The target is a Roadblock/LC7 domain protein from Roseobacteraceae.

Target sequence: MIHSERLDAMRADIAGCSLVSFGDLQTALALRTSSAAPCPREKLDEIFAQAVASFAAADKLAQDMAQGGEPAEDTLVMTPRDLRVFVRSQSNGADVVCAVGDSHEAVPAMIASARELLRVAARGG

Starting nanobody, numbered sequentially along the chain: QVQLVESGGGLVQAGGSLRLSCAASGRTFSDLTMGWFRQAPGKEREIVGAINSGGDRTYYADSVRGRVTISRDYAQNTVYLQMNSLKPEDTAVYYCAATYLSSALALLQEGYAFYWGQGTQVTVSS

Folding the sequences together gives this model.
Amino acid sequence: MIHSERLDAMRADIAGCSLVSFGDLQTALALRTSSAAPCPREKLDEIFAQAVASFAAADKLAQDMAQGGEPAEDTLVMTPRDLRVFVRSQSNGADVVCAVGDSHEAVPAMIASARELLRVAARGG
Amino acid sequence: QVQLVESGGGLVQAGGSLRLSCAASGRTFSDLTMGWFRQAPGKEREIVGAINSGGDRTYYADSVRGRVTISRDYAQNTVYLQMNSLKPEDTAVYYCAATYLSSALALLQEGYAFYWGQGTQVTVSS
Repeated sequence: MIHSERLDAMRADIAGCSLVSFGDLQTALALRTSSAAPCPREKLDEIFAQAVASFAAADKLAQDMAQGGEPAEDTLVMTPRDLRVFVRSQSNGADVVCAVGDSHEAVPAMIASARELLRVAARGG
Repeated sequence: QVQLVESGGGLVQAGGSLRLSCAASGRTFSDLTMGWFRQAPGKEREIVGAINSGGDRTYYADSVRGRVTISRDYAQNTVYLQMNSLKPEDTAVYYCAATYLSSALALLQEGYAFYWGQGTQVTVSS
């Protein structure tokens, strides 16, 4: 379980990051969220549905390759208003961090911080 | 911002070899997954191959597999495409592209290439 303070710290430390949410890909549900502005449940549901669909597309691509491929650890979705980065746990494939930002330049930081959150969650927080 | 500049294109006879270079400027070269695309006249742009940010995973399209090698040089901030046994069908404009996603396969997904070079022409004569 990840404490809210860790999510808040990630969001505050990354310029342009307005939302960080930890959740589960099997249920498509957010478990804990840090947001700069109030975030309706419907928006979180949409974001996690996008994470599920995006990883499913990446997994199908890797399965279809003659060369074989490891499951993707990260994916993203671009919308007209924002950029959404999804990083999943390499240990269980179900824990996921979703981060929303406004710039391509933040993506490496969002990925790196999301990996650390997932590592902490795997150790019991 | 990242800027990508390709070089090394030119005219080569069938069966020959050519090495293309893609120099990346700006910070974060080590964060980039990079790849090569090509577009022949009248055809859609297609991936040639890609290399992940760590340099340890590569992908090659079936049409070039066994004939090309992608490598990267972190000291020079450059990605290379070595092409051997060239065929007239390899004639195209070759583009370098980059993403921040970590998988070499990410560049196969539409829209994941955040940066593109201007392209370099390769012409293979029979």

All structures and outcomes here come from computational prediction and assessment of the interface, and none has been measured.

## Round 1: Positions 31 and 112

The binder's Asp31, in CDR1, only grazes target Pro108, while Tyr112, in CDR3, rests against target Leu76 and hydrogen-bonds to its backbone. What happens with p.Asp31Leu + p.Tyr112Arg?

The pair is predicted to strengthen binding, and this variant becomes the working design. Leu31 packs against Pro108, Arg112 keeps both contacts with Leu76, and binder Tyr115 now meets target His104. Leucine plausibly suits the nonpolar proline ring better than a charged aspartate does, but neither substitution can be credited alone.

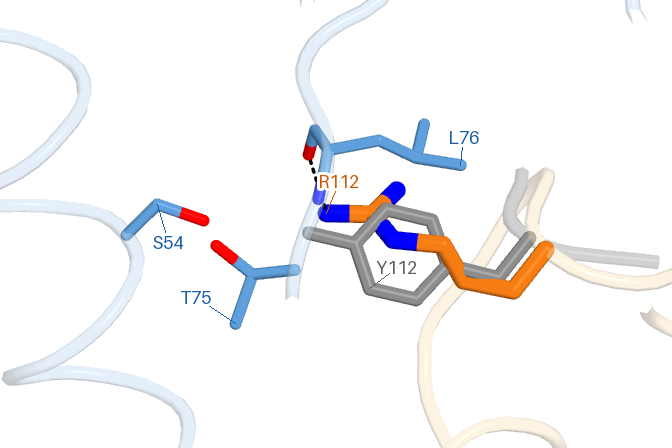
The p.Tyr112Arg site, with the old side chain in gray, the new one in orange, and target Ser54, Thr75 and Leu76 in blue. Dashes in these pictures mark polar contacts in a single prediction; only those that persist from model to model count as bonds in the text.

## Round 2: Position 111

Gly111 in the binder's CDR3 brushes target Met78. What does adding a methyl group with p.Gly111Ala do?

Predicted binding is weaker, so glycine stays. Alanine makes no more of the Met78 contact, although binder Ser102 gains a hydrogen bond to target Arg115. The contacts do not explain the loss; perhaps the loop needs a backbone shape that glycine adopts more easily.

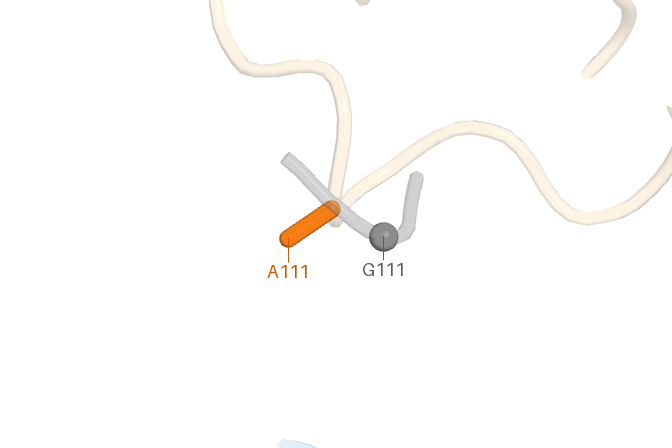
The p.Gly111Ala site, with no target residue near enough to be drawn.

## Round 3: Position 59

In CDR2, the binder's Tyr59 lies against target Met65 and Gln67. How does the larger ring system of p.Tyr59Trp fare?

Predicted binding is essentially unchanged, and Tyr59 is kept. Tryptophan covers the same residues, which suggests that either aromatic face serves and the extra area adds little.

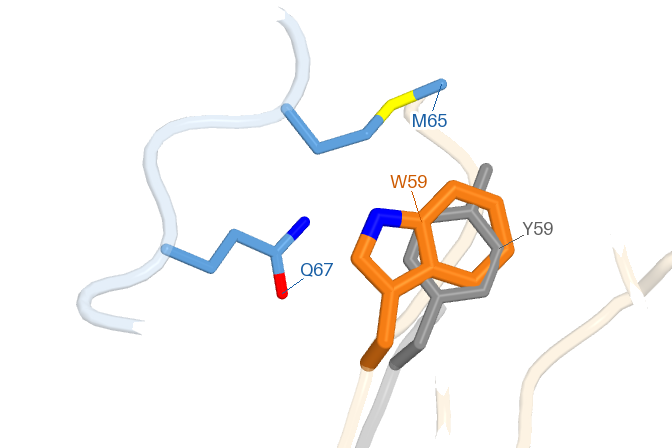
The p.Tyr59Trp substitution beside target Met65 and Gln67.

## Round 4: Positions 111 and 114

In the binder's CDR3, Gly111 skims target Met78, and Phe114 nestles against target Leu76, His104 and Val107. What follows from p.Gly111Leu + p.Phe114Tyr?

Together they are predicted to weaken binding greatly, and both are dropped. Leu111 finds no stable partner, Tyr114 retains only a glancing touch on Leu76, and binder Arg112 stops packing against that residue. A hydroxyl may be unwelcome in this largely nonpolar patch, or losing glycine may distort the loop; the two effects cannot be separated here.

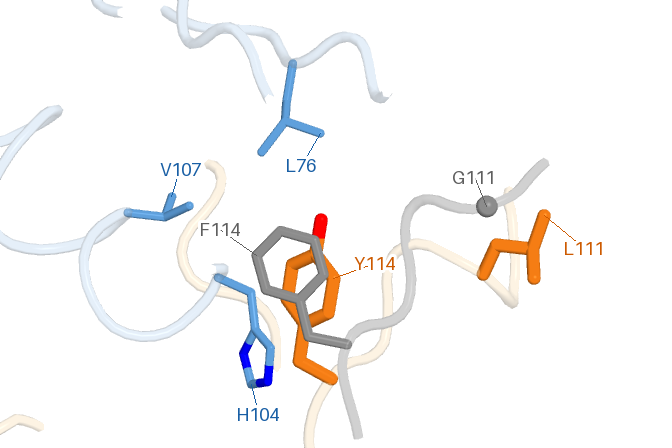
The p.Gly111Leu + p.Phe114Tyr substitutions with target Leu76, His104 and Val107.

## Round 5: Position 108

The binder's Leu108, in CDR3, sits against target Leu61 and Met65. Does the unbranched chain of p.Leu108Met make a difference?

Predicted binding stays about level, so the working design keeps leucine. Methionine reaches the same partners, and this hydrophobic surface seems to accept either nonpolar side chain.

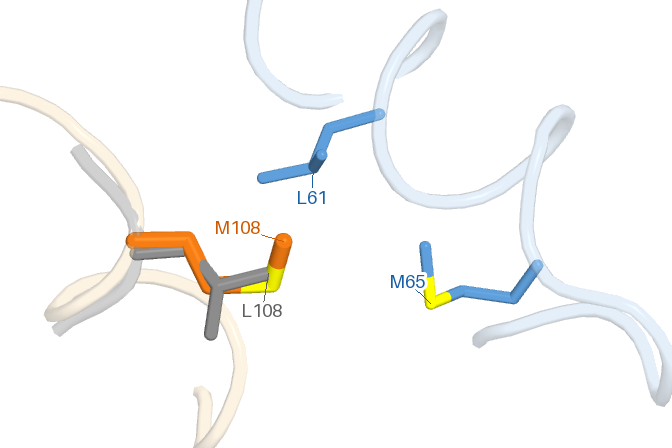
The p.Leu108Met substitution next to target Leu61 and Met65.

## Round 6: Position 59

The ring of binder Tyr59 covers target Met65 and Gln67. What happens when p.Tyr59Ala shortens it to a methyl group?

This is predicted to diminish binding sharply, and tyrosine remains. Ala59 has no lasting contact with the target, and binder Leu108 loses target Leu61, though binder Ser102 picks up a hydrogen bond to target Arg115. Since tryptophan is tolerated, the likely requirement is a side chain broad enough to lie across this target loop.

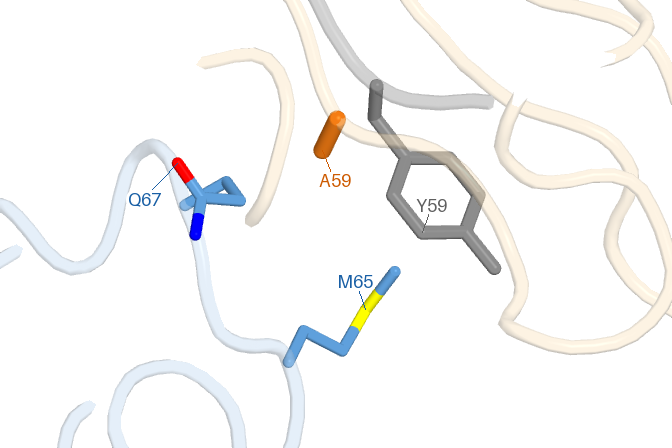
The p.Tyr59Ala substitution with target Met65 and Gln67.

## Round 7: Position 101

Leu101 in the binder's CDR3 packs along a target strand at Asp74, Thr75 and Leu76. How does the site respond to an aromatic ring, as in p.Leu101Tyr?

Predicted binding is far weaker, and Leu101 is retained. The variant cannot be placed reliably on the target, so its contacts are unknown. One reading is that the longer, rigid tyrosine does not fit the space that leucine fills.

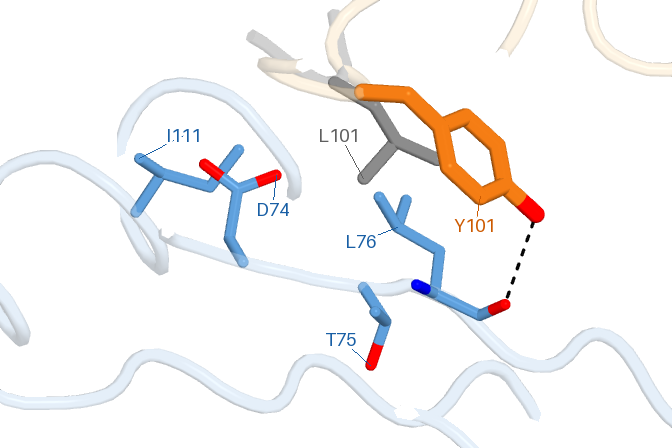
The p.Leu101Tyr substitution among target Asp74, Thr75, Leu76 and Ile111.

## Round 8: Position 58

The binder's Thr58, in CDR2, makes light contact with target Gln67. What comes of exchanging one polar side chain for another in p.Thr58Asn?

There is no appreciable change in predicted binding, and threonine stays. Asn58 makes no consistent target contact, so the original touch probably contributes little.

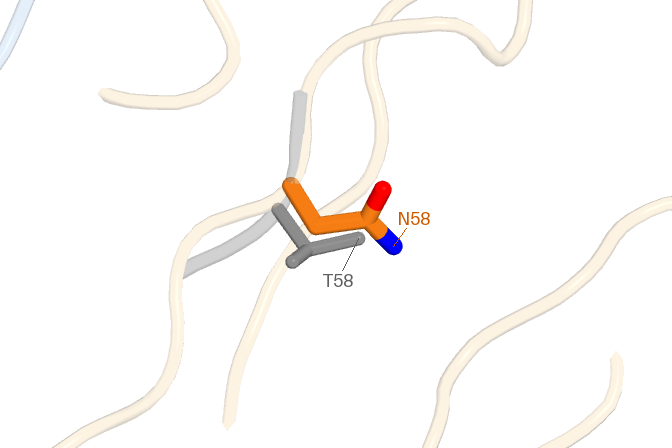
The p.Thr58Asn site, where no target residue is close enough to appear.

## Round 9: Position 114

Binder Phe114 lies between Leu76 on a target strand and His104 and Val107 on a target helix. What does the aliphatic side chain of p.Phe114Leu do here?

It is predicted to boost binding and joins the working design. Leu114 keeps those partners, adds target Met78 and forms a backbone hydrogen bond with His104. Nearby, binder Gln109 packs against target Ala58, and binder Arg112 hydrogen-bonds to target Ser54. A smaller side chain that is still hydrophobic may let CDR3 settle more closely.

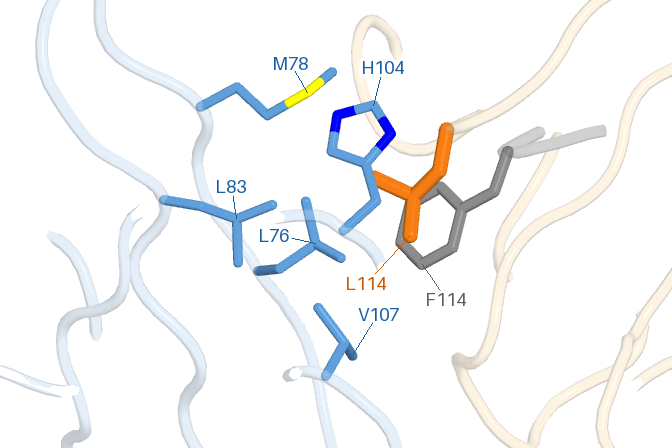
The p.Phe114Leu substitution with target Leu76, Met78, Leu83, His104 and Val107.

## Round 10: Position 100

Tyr100 in the binder's CDR3 leans on Val107 and Pro108 of a target helix. What is the effect of p.Tyr100Thr, which offers a hydroxyl on a shorter side chain?

Predicted binding is much weaker, so tyrosine is kept. The nanobody is modelled in a different placement, where Thr100 touches target Leu29 and makes a backbone hydrogen bond with target Arg41. The ring probably helps hold the binder at its original site.

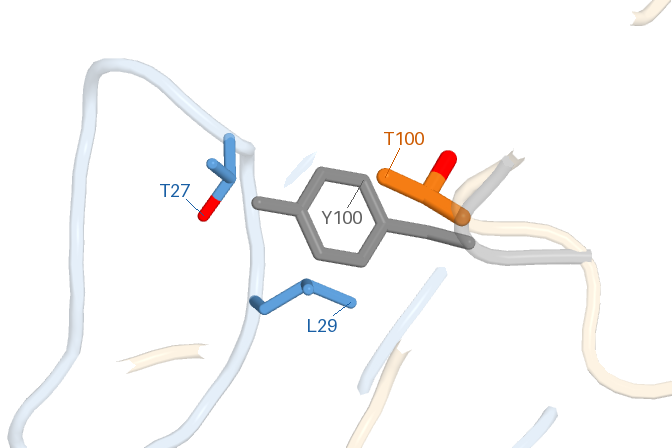
The p.Tyr100Thr substitution near target Thr27 and Leu29, with the previous binder superimposed on the variant's pose.

## Round 11: Position 102

The binder's Ser102, in CDR3, hydrogen-bonds to target Asp74 through both backbone and side chain. How does the amide of p.Ser102Asn compare?

The substitution is predicted to weaken binding and is set aside. Asn102 keeps the backbone bond, but its side chain bonds to target Glu73 instead, and binder Gln109 leaves target Ala58. Serine's short hydroxyl seems better placed to meet the Asp74 carboxylate.

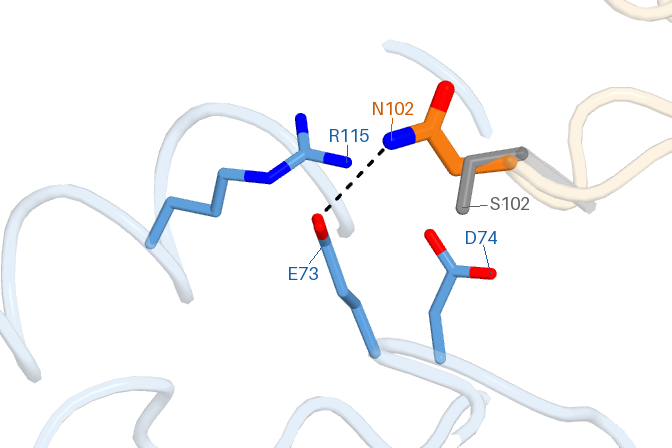
The p.Ser102Asn substitution beside target Glu73, Asp74 and Arg115.

## Round 12: Position 101

Binder Leu101 rests on target Asp74, Thr75 and Leu76. What does the broad hydrophobic surface of p.Leu101Trp bring?

Binding is predicted to be far weaker, and leucine stays. No trustworthy arrangement of the complex emerges. As with tyrosine, a bulky ring may crowd the strand and keep the neighbouring binder residues from reaching it.

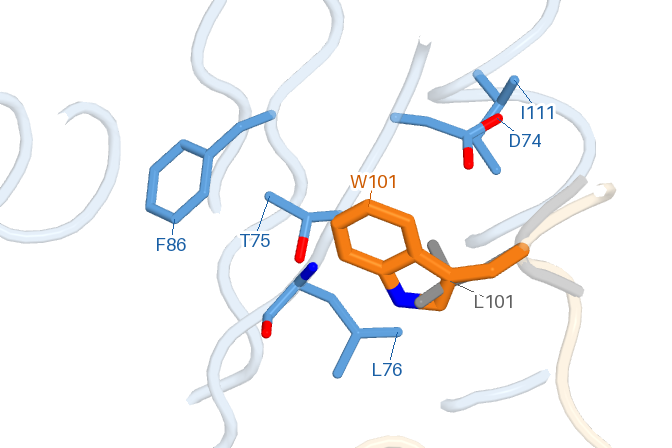
The p.Leu101Trp variant overlaid on the working design's pose, with target Asp74, Thr75, Leu76, Phe86 and Ile111.

## Round 13: Positions 102 and 111

Binder Ser102 hydrogen-bonds to target Asp74, while binder Gly111 lightly touches target Leu76 and Met78. What results from making both more hydrophobic with p.Ser102Phe + p.Gly111Ala?

The combination is predicted to diminish binding severely, and neither substitution is kept. The binder's placement is too uncertain to assign contacts. Ala111 is already unfavorable alone in an earlier design, and phenylalanine may compound this by putting bulk where a hydroxyl meets Asp74, but their shares are unknown.

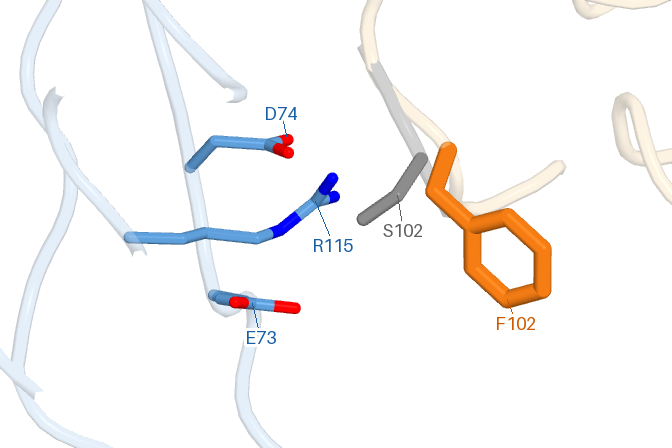
The p.Ser102Phe substitution overlaid on the working design's pose, with target Glu73, Asp74 and Arg115.

## Round 14: Position 100

The ring of binder Tyr100 sits on target Val107 and Pro108. How does a different aromatic ring perform in p.Tyr100His?

Predicted binding is much weaker, and the working design keeps tyrosine. His100 still touches both residues, so the contacts alone do not account for the drop. Its smaller, more polar ring is probably a poorer match for this nonpolar surface.

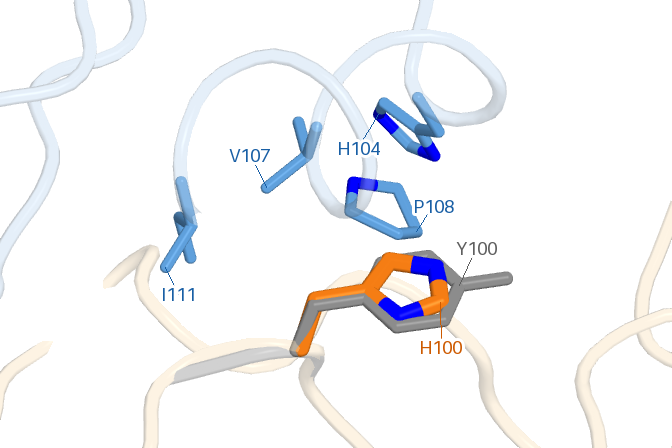
The p.Tyr100His substitution with target His104, Val107, Pro108 and Ile111.

## Round 15: Position 112

The binder's Arg112 hydrogen-bonds to target Ser54, Thr75 and the backbone of Leu76, and also packs against Leu76. What happens with the shorter, neutral side chain of p.Arg112Asn?

Predicted binding is stronger, and Asn112 enters the working design. Yet it merely grazes Leu76, and binder Gln109 loses its contact with target Ala58. The contacts do not explain the gain. Possibly the cost of immobilizing arginine and stripping water from its charge outweighs what its hydrogen bonds return.

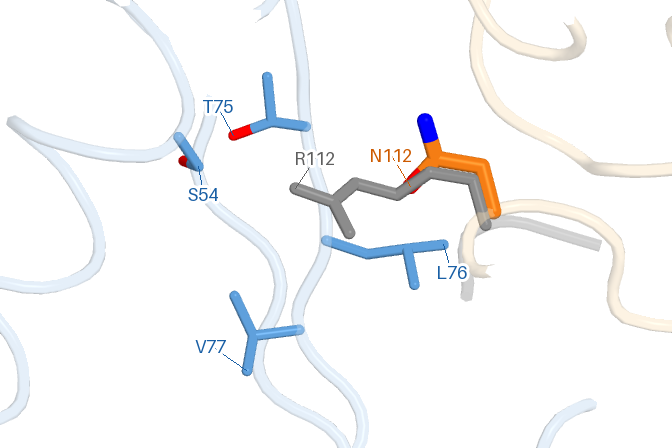
The p.Arg112Asn substitution near target Ser54, Thr75, Leu76 and Val77.

## Round 16: Position 102

Binder Ser102 engages target Asp74 with its backbone and its hydroxyl. What does the more flexible p.Ser102Gly do?

It is predicted to weaken binding greatly, so serine remains. The backbone bond survives and binder Leu114 packs against target Met78, but the side-chain bond to Asp74 is gone. Asparagine also loses that bond, which points to the hydroxyl as important; glycine may loosen the loop as well.

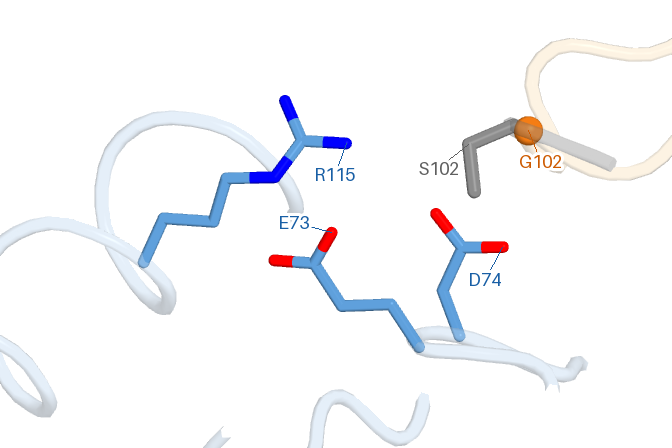
The p.Ser102Gly substitution with target Glu73, Asp74 and Arg115.

## Round 17: Positions 101 and 111

Binder Leu101 lies along target Asp74, Thr75 and Leu76, and binder Gly111 brushes target Leu76 and Met78. How does p.Leu101Phe + p.Gly111His turn out?

Predicted binding is far weaker, and both substitutions are discarded. The complex cannot be modelled with confidence. This agrees with the other aromatic replacements of Leu101 and the other losses of Gly111, so either or both could be responsible.

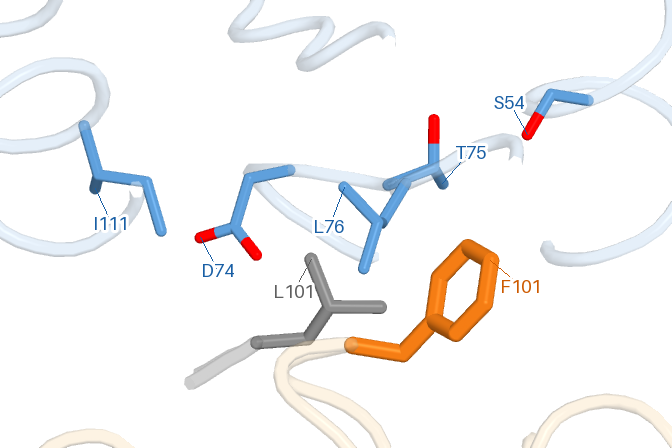
The p.Leu101Phe substitution among target Ser54, Asp74, Thr75, Leu76 and Ile111.

## Round 18: Position 100

Binder Tyr100 presents its ring to target Val107 and Pro108. What changes when p.Tyr100Phe removes only the hydroxyl?

Predicted binding is about the same, and tyrosine is retained. Phe100 packs against the same residues, while binder Tyr115 gains a hydrogen bond to target Glu105. Taken with threonine and histidine, this suggests that the hydrophobic six-membered ring matters and the hydroxyl is dispensable.

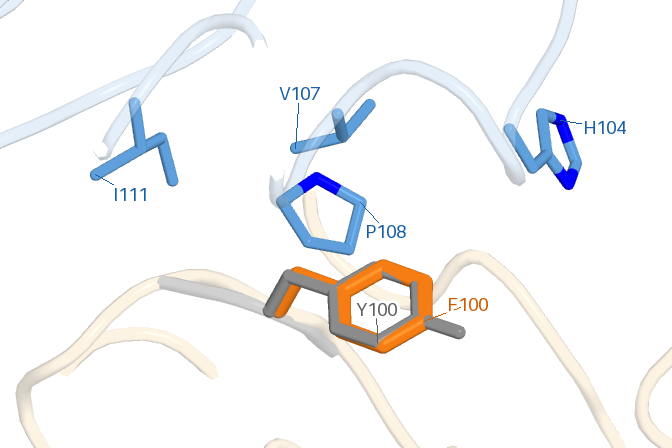
The p.Tyr100Phe substitution beside target His104, Val107, Pro108 and Ile111.

## The resulting design

The best design carries p.Asp31Leu + p.Tyr112Asn + p.Phe114Leu relative to the start. Its predicted binding is far stronger than the starting nanobody's, and its interface is modelled with confidence.

Final sequence: QVQLVESGGGLVQAGGSLRLSCAASGRTFSLLTMGWFRQAPGKEREIVGAINSGGDRTYYADSVRGRVTISRDYAQNTVYLQMNSLKPEDTAVYYCAATYLSSALALLQEGNALYWGQGTQVTVSS

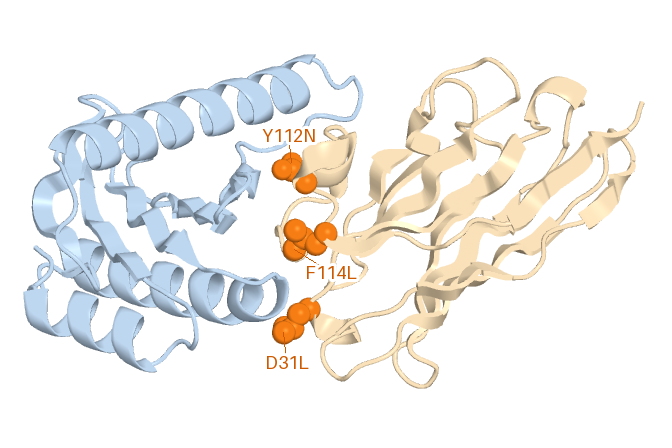
The whole final complex, with the target in pale blue, the binder in pale orange and the side chains that differ from the start as orange spheres.

## What this target wants from a binder

The predictions favor an interface carried mainly by CDR3. They call for tyrosine or phenylalanine at binder position 100 against target Val107 and Pro108, leucine at 101 along the target strand from Asp74 to Leu76, and serine at 102 to hydrogen-bond with Asp74. At binder position 114, leucine is preferred to phenylalanine against target Leu76, His104 and Val107. Leucine or methionine at 108 suits target Leu61 and Met65, while glycine is favored at 111 and asparagine over arginine at 112.

Outside CDR3, they favor tyrosine or tryptophan at binder position 59 over target Met65 and Gln67. Binder Leu31 meets target Pro108, though its own contribution is not isolated. The salt bridge from binder Arg57 to target Glu70 and the packing of binder Leu105 against target Ala62 and Met65 appear in both the starting and final designs, but are untested.

The predictions argue against aromatic residues at binder position 101, small or more polar replacements at 100, alanine at 59, and replacing Ser102 or Gly111.